Researcher: The target is a YaeQ family protein from Gammaproteobacteria, possibly just one domain of it, and the binder is a 67-residue minibinder.

Target sequence: MAQGSQIYHTEIHLADTDNGQYADLQFSTPQHPSETAERLVLRLLAFALLREEGLDFRKGGVSQGEDPDLSVHDLTGQLQHWIEIGTPTEERLQKAARHTPKVTVFTHDGLLRRWKSQHGGQLPVFDGWILCVQADLVEKLQQDLPRRIHWQLTVSGGILYLDTGDGHFSSTVTHCKSDRFPGADDV

Starting binder sequence: DKDEFIEDLMAHFKEIDKEGKLTAKQAKYIKPFLRRVTKGDSPVAKEFLAFLDKAQKRLEEEERRRQ

In silico complex, binder last:
Amino acid sequence: MAQGSQIYHTEIHLADTDNGQYADLQFSTPQHPSETAERLVLRLLAFALLREEGLDFRKGGVSQGEDPDLSVHDLTGQLQHWIEIGTPTEERLQKAARHTPKVTVFTHDGLLRRWKSQHGGQLPVFDGWILCVQADLVEKLQQDLPRRIHWQLTVSGGILYLDTGDGHFSSTVTHCKSDRFPGADDV
Amino acid sequence: DKDEFIEDLMAHFKEIDKEGKLTAKQAKYIKPFLRRVTKGDSPVAKEFLAFLDKAQKRLEEEERRRQ
């Protein structure tokens, strides 16, 4: 039952100098009733921070959990990048690695601490990348998320600078191989 | 604070320029961000825009010579 989804109209002016991505993005994103504001904010940030040609959100109506949260397909339709939001299971990361040459988990440092505690104080072992922002950023963005989102977003030297019109924010952006990720603080 | 926010970004851009890593494209595309965020009423933003204008012109000339 898809009734009650709230539609967010998003405009992001992106200047990502670390990845060389400069784009004016305009799109609509449904928030399903079961989706938290935290997850929606993470999906929007991932769409910008992992920007590359062919990046798209999971399509509605697909089987439960079979598709990546976000994906990149090349011009021939081959899946090139599997992106998971939050703290995916080890089984899901192994599935992603079997299906794509590149796997990234997009998350924030609060979720990383929780993920580590669920796995004995260390992140799950997988062949891929982690892109992590500060939990404080996500917490602030989710509190007053308007139906029409207008973000001015730049990334430079591992620092994200975001202006929402109503406020301005910064966050570290850590992007490294999963086995070399510095990790979040314990507990 | 908006001025501290812009000062941090300016310091970063000046640093990557000193390292030889700033491109003309980077200098060009950050200017709309600054104009939208500050709406032209920030002395630090004016300083940053002036730096970017000079850097963009210099970097475009350097890129042309390499072509």
């Amino acid at each position: 039952m898809a009734q009650g989804s709230q539609i967010y109209h998003t405009e992001i002016h992106l200047a990502d100098t670390d990845n060389g991505q400069y784009a004016d993005l305009q799109f609509s994103t449904p928030q399903h009733p079961s989706e938290t504001a935290e997850r929606l904010v993470l999906r929007l940030l991932a769409f910008a921070l992992l920007r590359e040609e062919g990046l798209d959100f999971r399509k509605g109506g697909v089987s439960q959990g079979e598709d990546p949260d976000l994906s990149v397909h090349d011009l021939t339709g081959q899946l090139q990048h599997w992106i998971e939001i939050g703290t995916p299971t080890e089984e899901r990361l192994q599935k992603a690695a079997r299906h794509t040459p590149k796997v990234t988990v997009f998350t924030h440092d609060g979720l990383l601490r929780r993920w580590k505690s669920q796995h004995g104080g260390q992140l799950p072992v997988f062949d891929g990348w982690i892109l992590c922002v500060q939990a404080d950023l996500v917490e602030k963005l989710q509190q007053d998320l308007p139906r029409r989102i207008h973000w001015q977003l730049t990334v430079s030297g591992g620092i994200l600078y975001l202006d929402t019109g109503d406020g301005h924010f910064s966050s570290t952006v850590t992007h490294c191989k999963s086995d070399r990720f510095p990790g979040a603080d314990d507990v | 604070d908006k001025d501290e926010f812009i000062e941090d970004l300016m310091a970063h851009f000046k640093e990557i320029d000193k390292e030889g890593k700033l491109t003309a494209k980077q200098a060009k595309y950050i200017k709309p961000f600054l104009r939208r965020v500050t709406k032209g009423d920030s002395p630090v933003a004016k300083e940053f825009l002036a730096f970017l204008d000079k850097a963009q012109k210099r970097l475009e000339e350097e890129e042309r010579r390499r072509q």

Where do they meet?

Modeller: Mostly on the target's strands. The binder's first helix lies against target T154, S156, Y161, L162 and H168, and its second against Y22, Q152 through T154, and loop residue T17. Every structure and outcome here is computed, not measured.

Researcher: Each trial is compared with the working design, the best so far. Binder D1, in the opening loop, makes a backbone hydrogen bond to target H168. Does the replacement D1W raise, lower or preserve binding?

Modeller: It lowers predicted binding sharply, and no reliable pose emerges. A backbone bond needs no particular side chain, so tryptophan's bulk may be the difficulty.

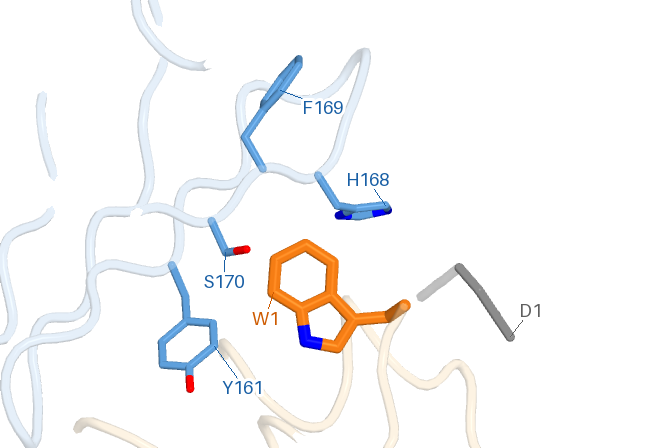
Binder D1W beside target Y161, H168, F169 and S170, with the old side chain gray, the new one orange and target residues blue. Throughout, dashed lines are the polar contacts of just the one model drawn; the text goes by what most predictions agree on, which may be fewer bonds.

Researcher: Binder F5, in the first helix, rests on target Y161, L162 and H168. Is the F5Y version a better binder?

Modeller: No, it is predicted to be poorer. Its placement is too uncertain to show what the added hydroxyl does.

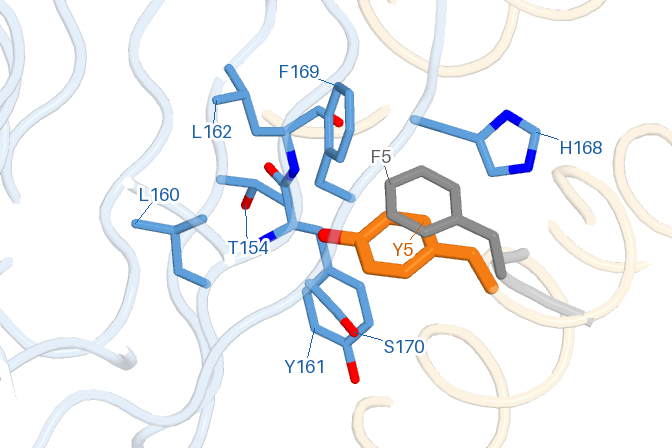
F5Y laid onto the earlier design's pose, near target Y161, L162 and H168.

Researcher: Binder F33, in the second helix, lies across target Q152, L153 and T154. True or false: F33Y boosts affinity.

Modeller: False; predicted affinity falls steeply, with no dependable pose. A hydroxyl may be costly to bury against this strand.

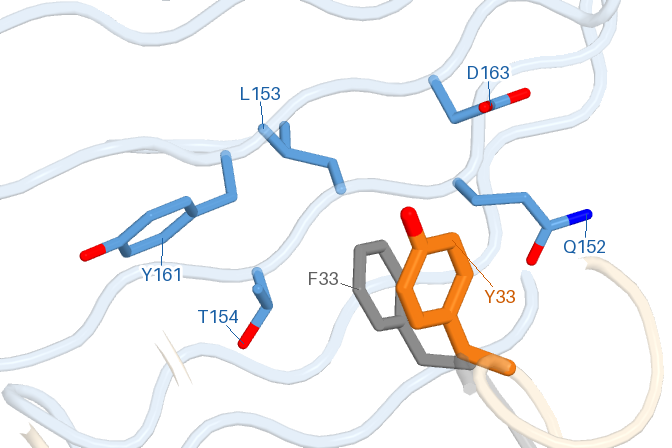
F33Y laid onto the earlier design's pose, near target Q152, L153 and T154.

Researcher: Back to binder D1 and its backbone bond to target H168. Does D1Q hold on more tightly?

Modeller: Seemingly not; its modelled grip stays similar, so D1 stays. Glutamine only grazes H168, suggesting that neither the negative charge nor that bond is essential.

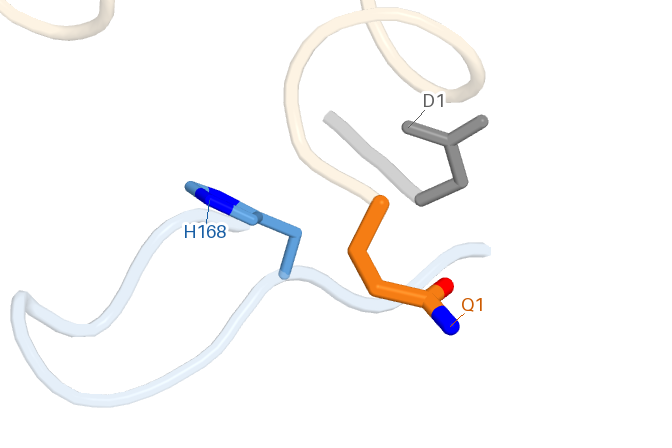
D1Q beside target H168.

Researcher: Binder P32, in the second helix, has no lasting contact with the target. What does P32I do to binding?

Modeller: It raises predicted binding greatly and joins the working design. Isoleucine makes no lasting contact either, but binder K2 gains a salt bridge to target D163, and binder I30 now meets target T17. Proline lacks the backbone hydrogen that helices use for bonding, so removing it probably steadies the helix carrying F33.

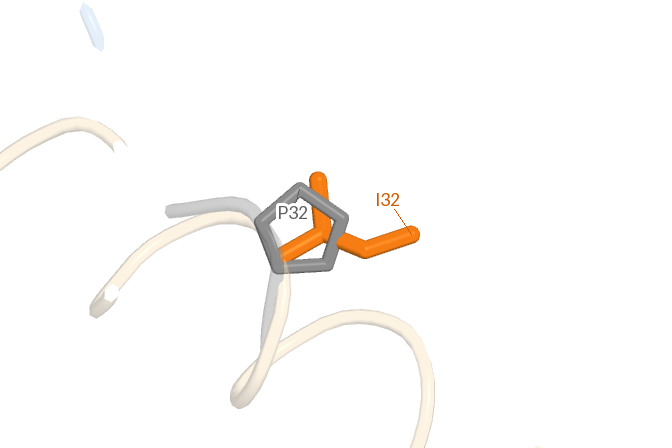
P32I, with no target residue close enough to draw.

Researcher: Binder R36, in the second helix, now hydrogen-bonds to target H13, leans on H13 and Q152, and forms a salt bridge with target D24. Does R36K make a better binder?

Modeller: No, a poorer one in the prediction. Lysine keeps the hydrogen bond and the Q152 contact, but loses the salt bridge and the packing against H13. Its single amino group may span those partners less well than arginine's broad, flat tip.

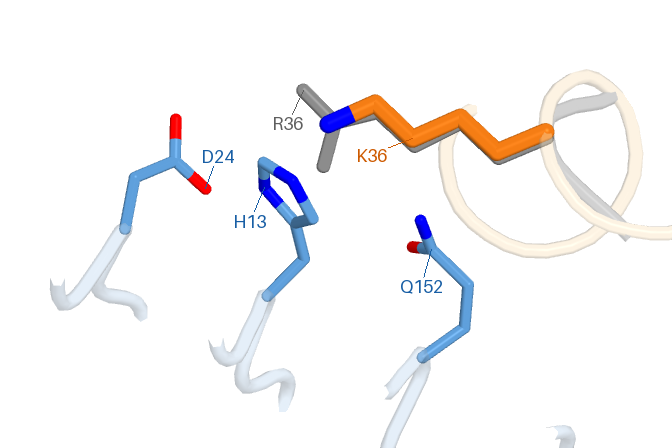
R36K with target H13, D24 and Q152.

Researcher: With I32 in place, binder F5 still sits on target Y161, L162 and H168. True or false: F5Y now boosts affinity.

Modeller: False; computed affinity stays level, and F5 is retained. Tyrosine keeps Y161 and H168 but leaves L162. Binder L9 loses target T154, and binder H12 loses its hydrogen bond to the backbone of target S156. The earlier penalty is gone, perhaps because a steadier binder tolerates small shifts.

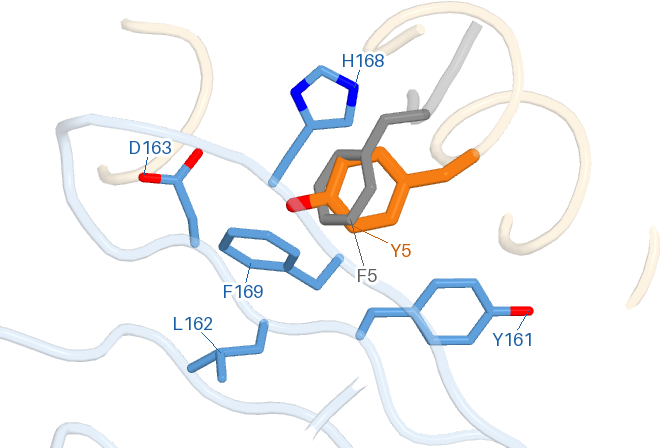
F5Y with target Y161, L162, D163, H168 and F169.

Researcher: Binder Y29, in the second helix, rests against target Y22, while F5 has those same partners. Does F5Y+Y29F hold on more tightly?

Modeller: Seemingly not; its predicted grip loosens. Binder F29 still meets Y22, and Y5 touches target Y161, H168 and F169, with H12's bond to the S156 backbone again missing. Since F5Y alone is neutral here, suspicion falls on Y29F or the pairing, though the contacts show no job for the lost hydroxyl.

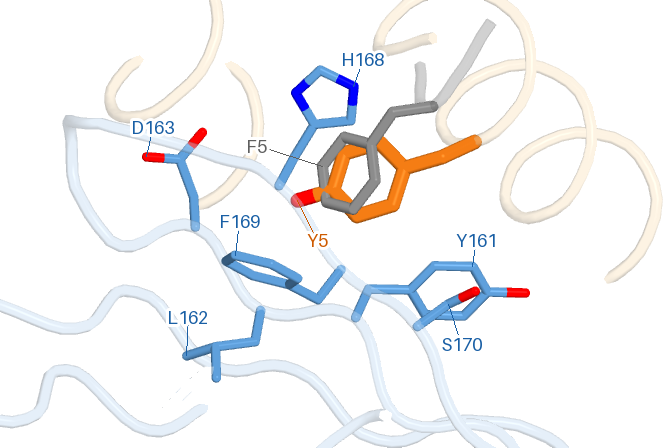
The F5Y half of the pair, near target Y161, H168 and F169.

Researcher: Binder F33 still covers target Q152, L153 and T154. Does F33L raise, lower or preserve binding?

Modeller: It lowers modelled binding drastically, leaving no trustworthy pose. Leucine is hydrophobic too, but probably cannot cover the strand as a flat ring does.

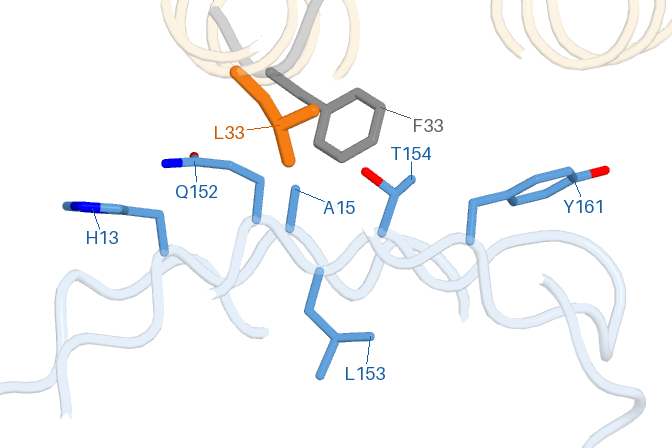
F33L near target Q152, L153 and T154.

Researcher: In the first helix, binder L9 contacts target T154 and Y161, one turn from F5 on Y161, L162 and H168. Is F5L+L9M a better binder?

Modeller: No, it is predicted to be much poorer. M9 keeps both partners, but L5 trades Y161 and L162 for target F169 while retaining H168. Binder F33 also loses target L153. The interface may have shifted, but neither replacement can be blamed alone.

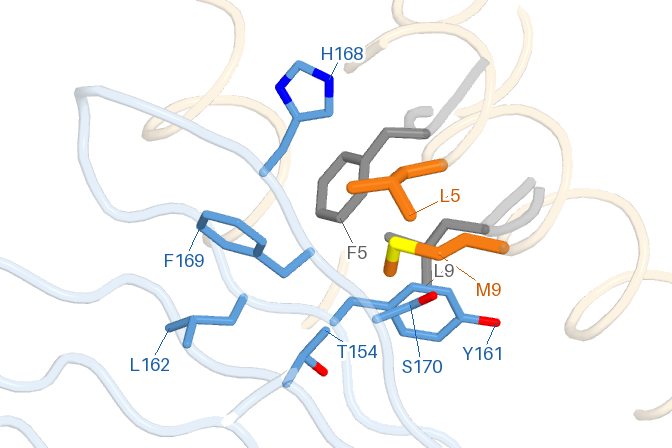
F5L+L9M with target T154, Y161, L162, H168 and F169.

Researcher: Binder I16, further along the first helix, just brushes target S156. True or false: I16S boosts affinity.

Modeller: False; expected affinity is about level, so I16 stays. Serine has no persistent contact, and binder H12 loses its bond to the S156 backbone. Position 16 appears peripheral.

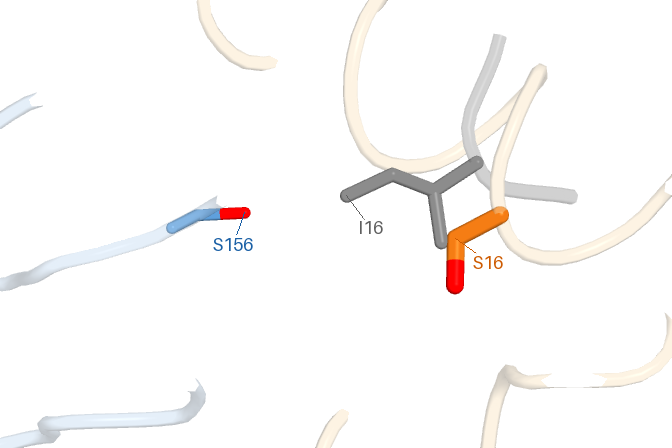
I16S beside target S156.

Researcher: Consider F33Y again, now with I32 next door and F33 on target Q152, L153 and T154. Does it hold on more tightly?

Modeller: Seemingly not; its computed grip loosens greatly. Tyrosine keeps all those neighbours, so the contacts don't explain the drop. Its hydroxyl gains no hydrogen bond to the target, which fits the idea of an unsatisfied polar group.

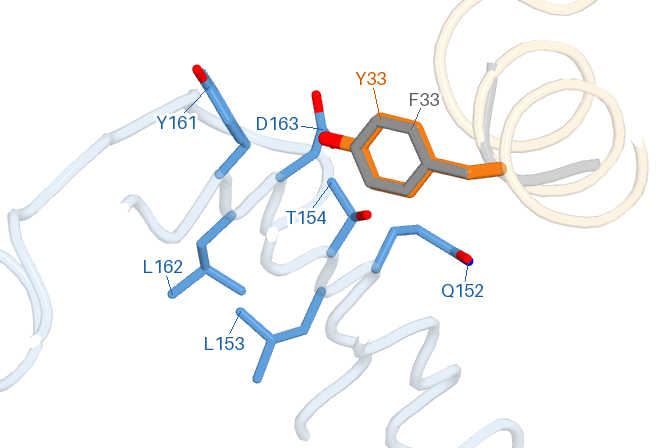
F33Y with target Q152, L153, T154, Y161, L162 and D163.

Researcher: Binder F5 lies on target Y161, L162 and H168, and binder R36 engages target H13, D24 and Q152. Which way does F5K+R36Q move binding?

Modeller: Far down, in the prediction. K5 touches target Y161, F169 and S170, while Q36 keeps only Q152. Binder D1 and K2 lose their backbone bonds to H168, and K2 its salt bridge to target D163. A charge replacing the ring may unseat the start of the helix, but the two effects cannot be separated.

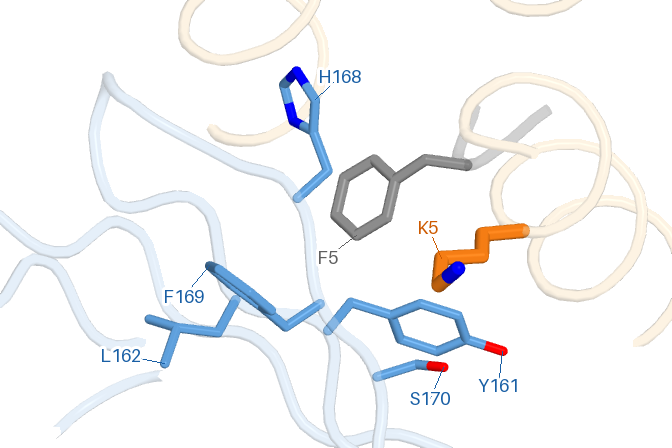
The F5K half of the pair, with target Y161, L162, H168, F169 and S170.

Researcher: Binder K2, early in the first helix, has that salt bridge to target D163 and backbone bond to target H168. Is K2L a better binder?

Modeller: No, they are predicted to be on par, and K2 remains. Leucine gives up both interactions, and binder D1 loses its bond too, but L2 settles against H168. That packing may compensate, or those polar links may be worth little.

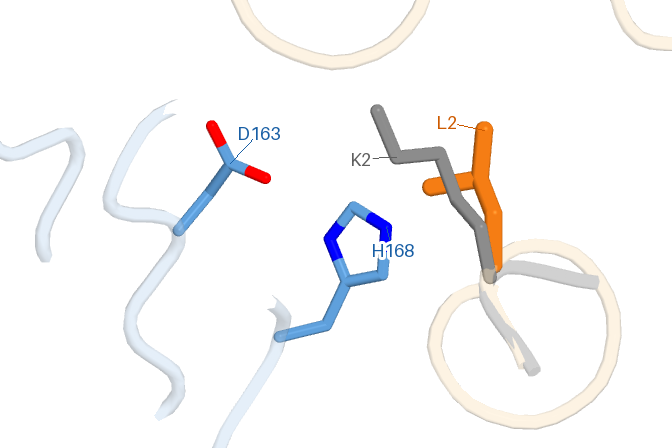
K2L with target D163 and H168.

Researcher: Return to binder I16 and its faint contact with target S156. True or false: I16Y boosts affinity.

Modeller: False; modelled affinity stays level, and the working design is unchanged. Tyrosine only skims target D18, S156 and G157, while binder L9 loses target T154. Small and large side chains fare alike, as expected at an interface's rim.

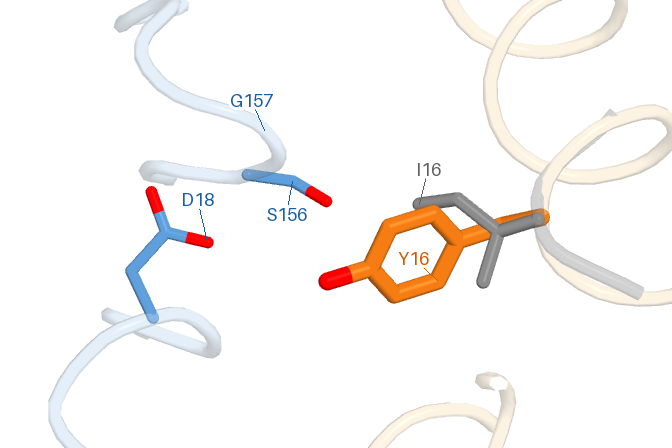
I16Y with target D18, S156 and G157.

Researcher: Does F5V hold on more tightly than binder F5 does on target Y161, L162 and H168?

Modeller: Seemingly not; the predicted grip loosens. Valine reaches only Y161, and binder H12 loses its bond to the backbone of target S156. It is probably too short to span the patch as phenylalanine and tyrosine can.

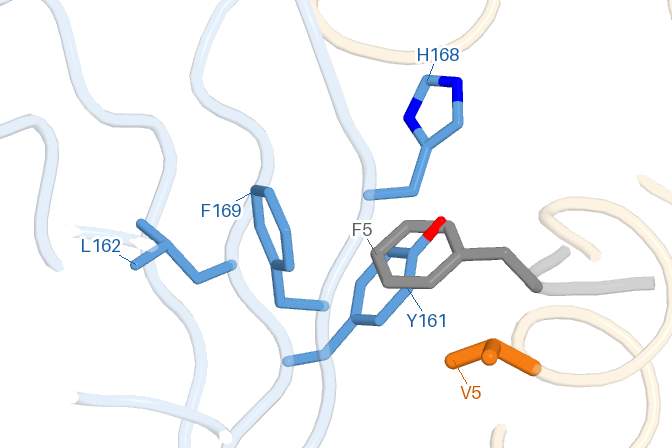
F5V with target Y161, L162, H168 and F169.

Researcher: Binder L9 sits against target T154 and Y161. Does L9V raise, lower or preserve binding?

Modeller: It raises predicted binding and is carried forward. Valine keeps only Y161, and binder Q26 loses its hydrogen bond to the backbone of target T17. However, binder H12 now rests on Y161, so the smaller side chain may make room for the histidine.

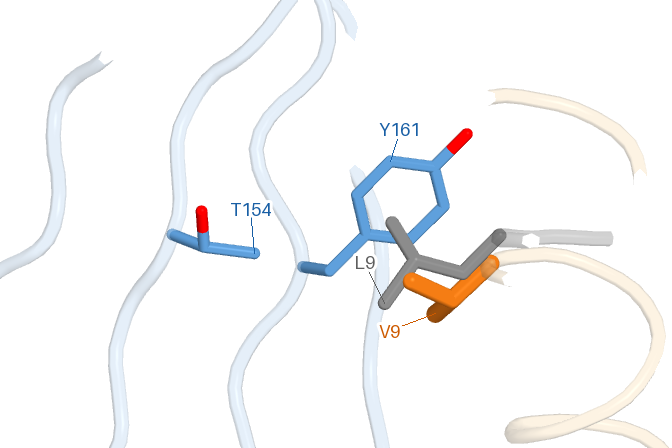
L9V with target T154 and Y161.

Researcher: Binder D8, in the first helix, hardly reaches target Y161, while R36 has its network with target H13, D24 and Q152. Is D8E+R36G a better binder?

Modeller: Yes, it is predicted to be better, and both replacements enter the working design. E8 lies against Y161 and hydrogen-bonds to target S170, and binder H12 gains a hydrogen bond to Y161. G36 merely grazes Q152. Glutamate's extra reach may outweigh the lost network, but neither change is tested alone. Lysine's earlier setback evidently doesn't make arginine indispensable.

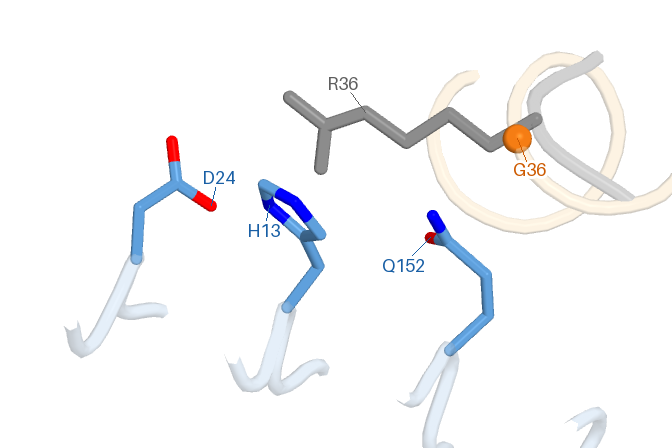
The R36G half of the pair, with target H13, D24 and Q152.

Researcher: Which design is best overall?

Modeller: The one carrying D8E+L9V+P32I+R36G. It is predicted to bind far better than the start, with a confidently modelled interface.

Final binder sequence: DKDEFIEEVMAHFKEIDKEGKLTAKQAKYIKIFLRGVTKGDSPVAKEFLAFLDKAQKRLEEEERRRQ

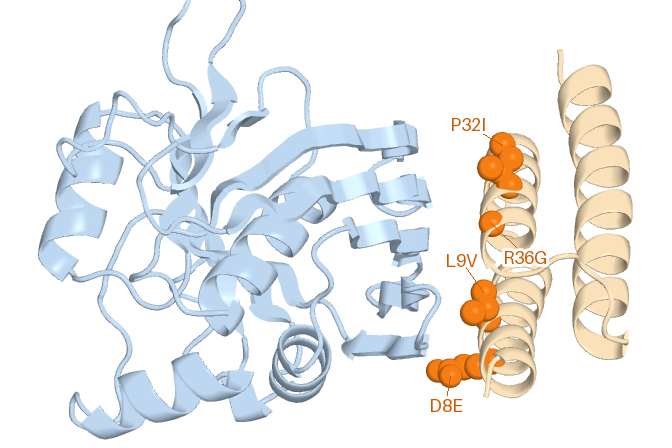
The final complex, with the target pale blue, the binder pale orange and side chains that differ from the start as orange spheres.

Researcher: What does this target want from a binder?

Modeller: The predictions favor two phenylalanine anchors. Binder F33, across target Q152 to T154, is the stricter, with both tyrosine and leucine costing heavily. Binder F5, on target Y161, L162 and H168, prefers a ring: tyrosine is at best neutral, valine is worse, and leucine and lysine appear only in much poorer pairs.

Around target Y161, they favor a compact valine at binder position 9, with H12 bonding to target S156 and Y161. E8 reaches target S170, although its benefit is seen only alongside G36. Binder Y29 is best kept against target Y22, while binder positions 2 and 16 tolerate the changes tried.

They argue against tryptophan at binder position 1, lysine in place of R36, and proline at 32. Swapping that proline for isoleucine gives the largest predicted gain, so the helix behind an anchor deserves as much attention as the contacts themselves.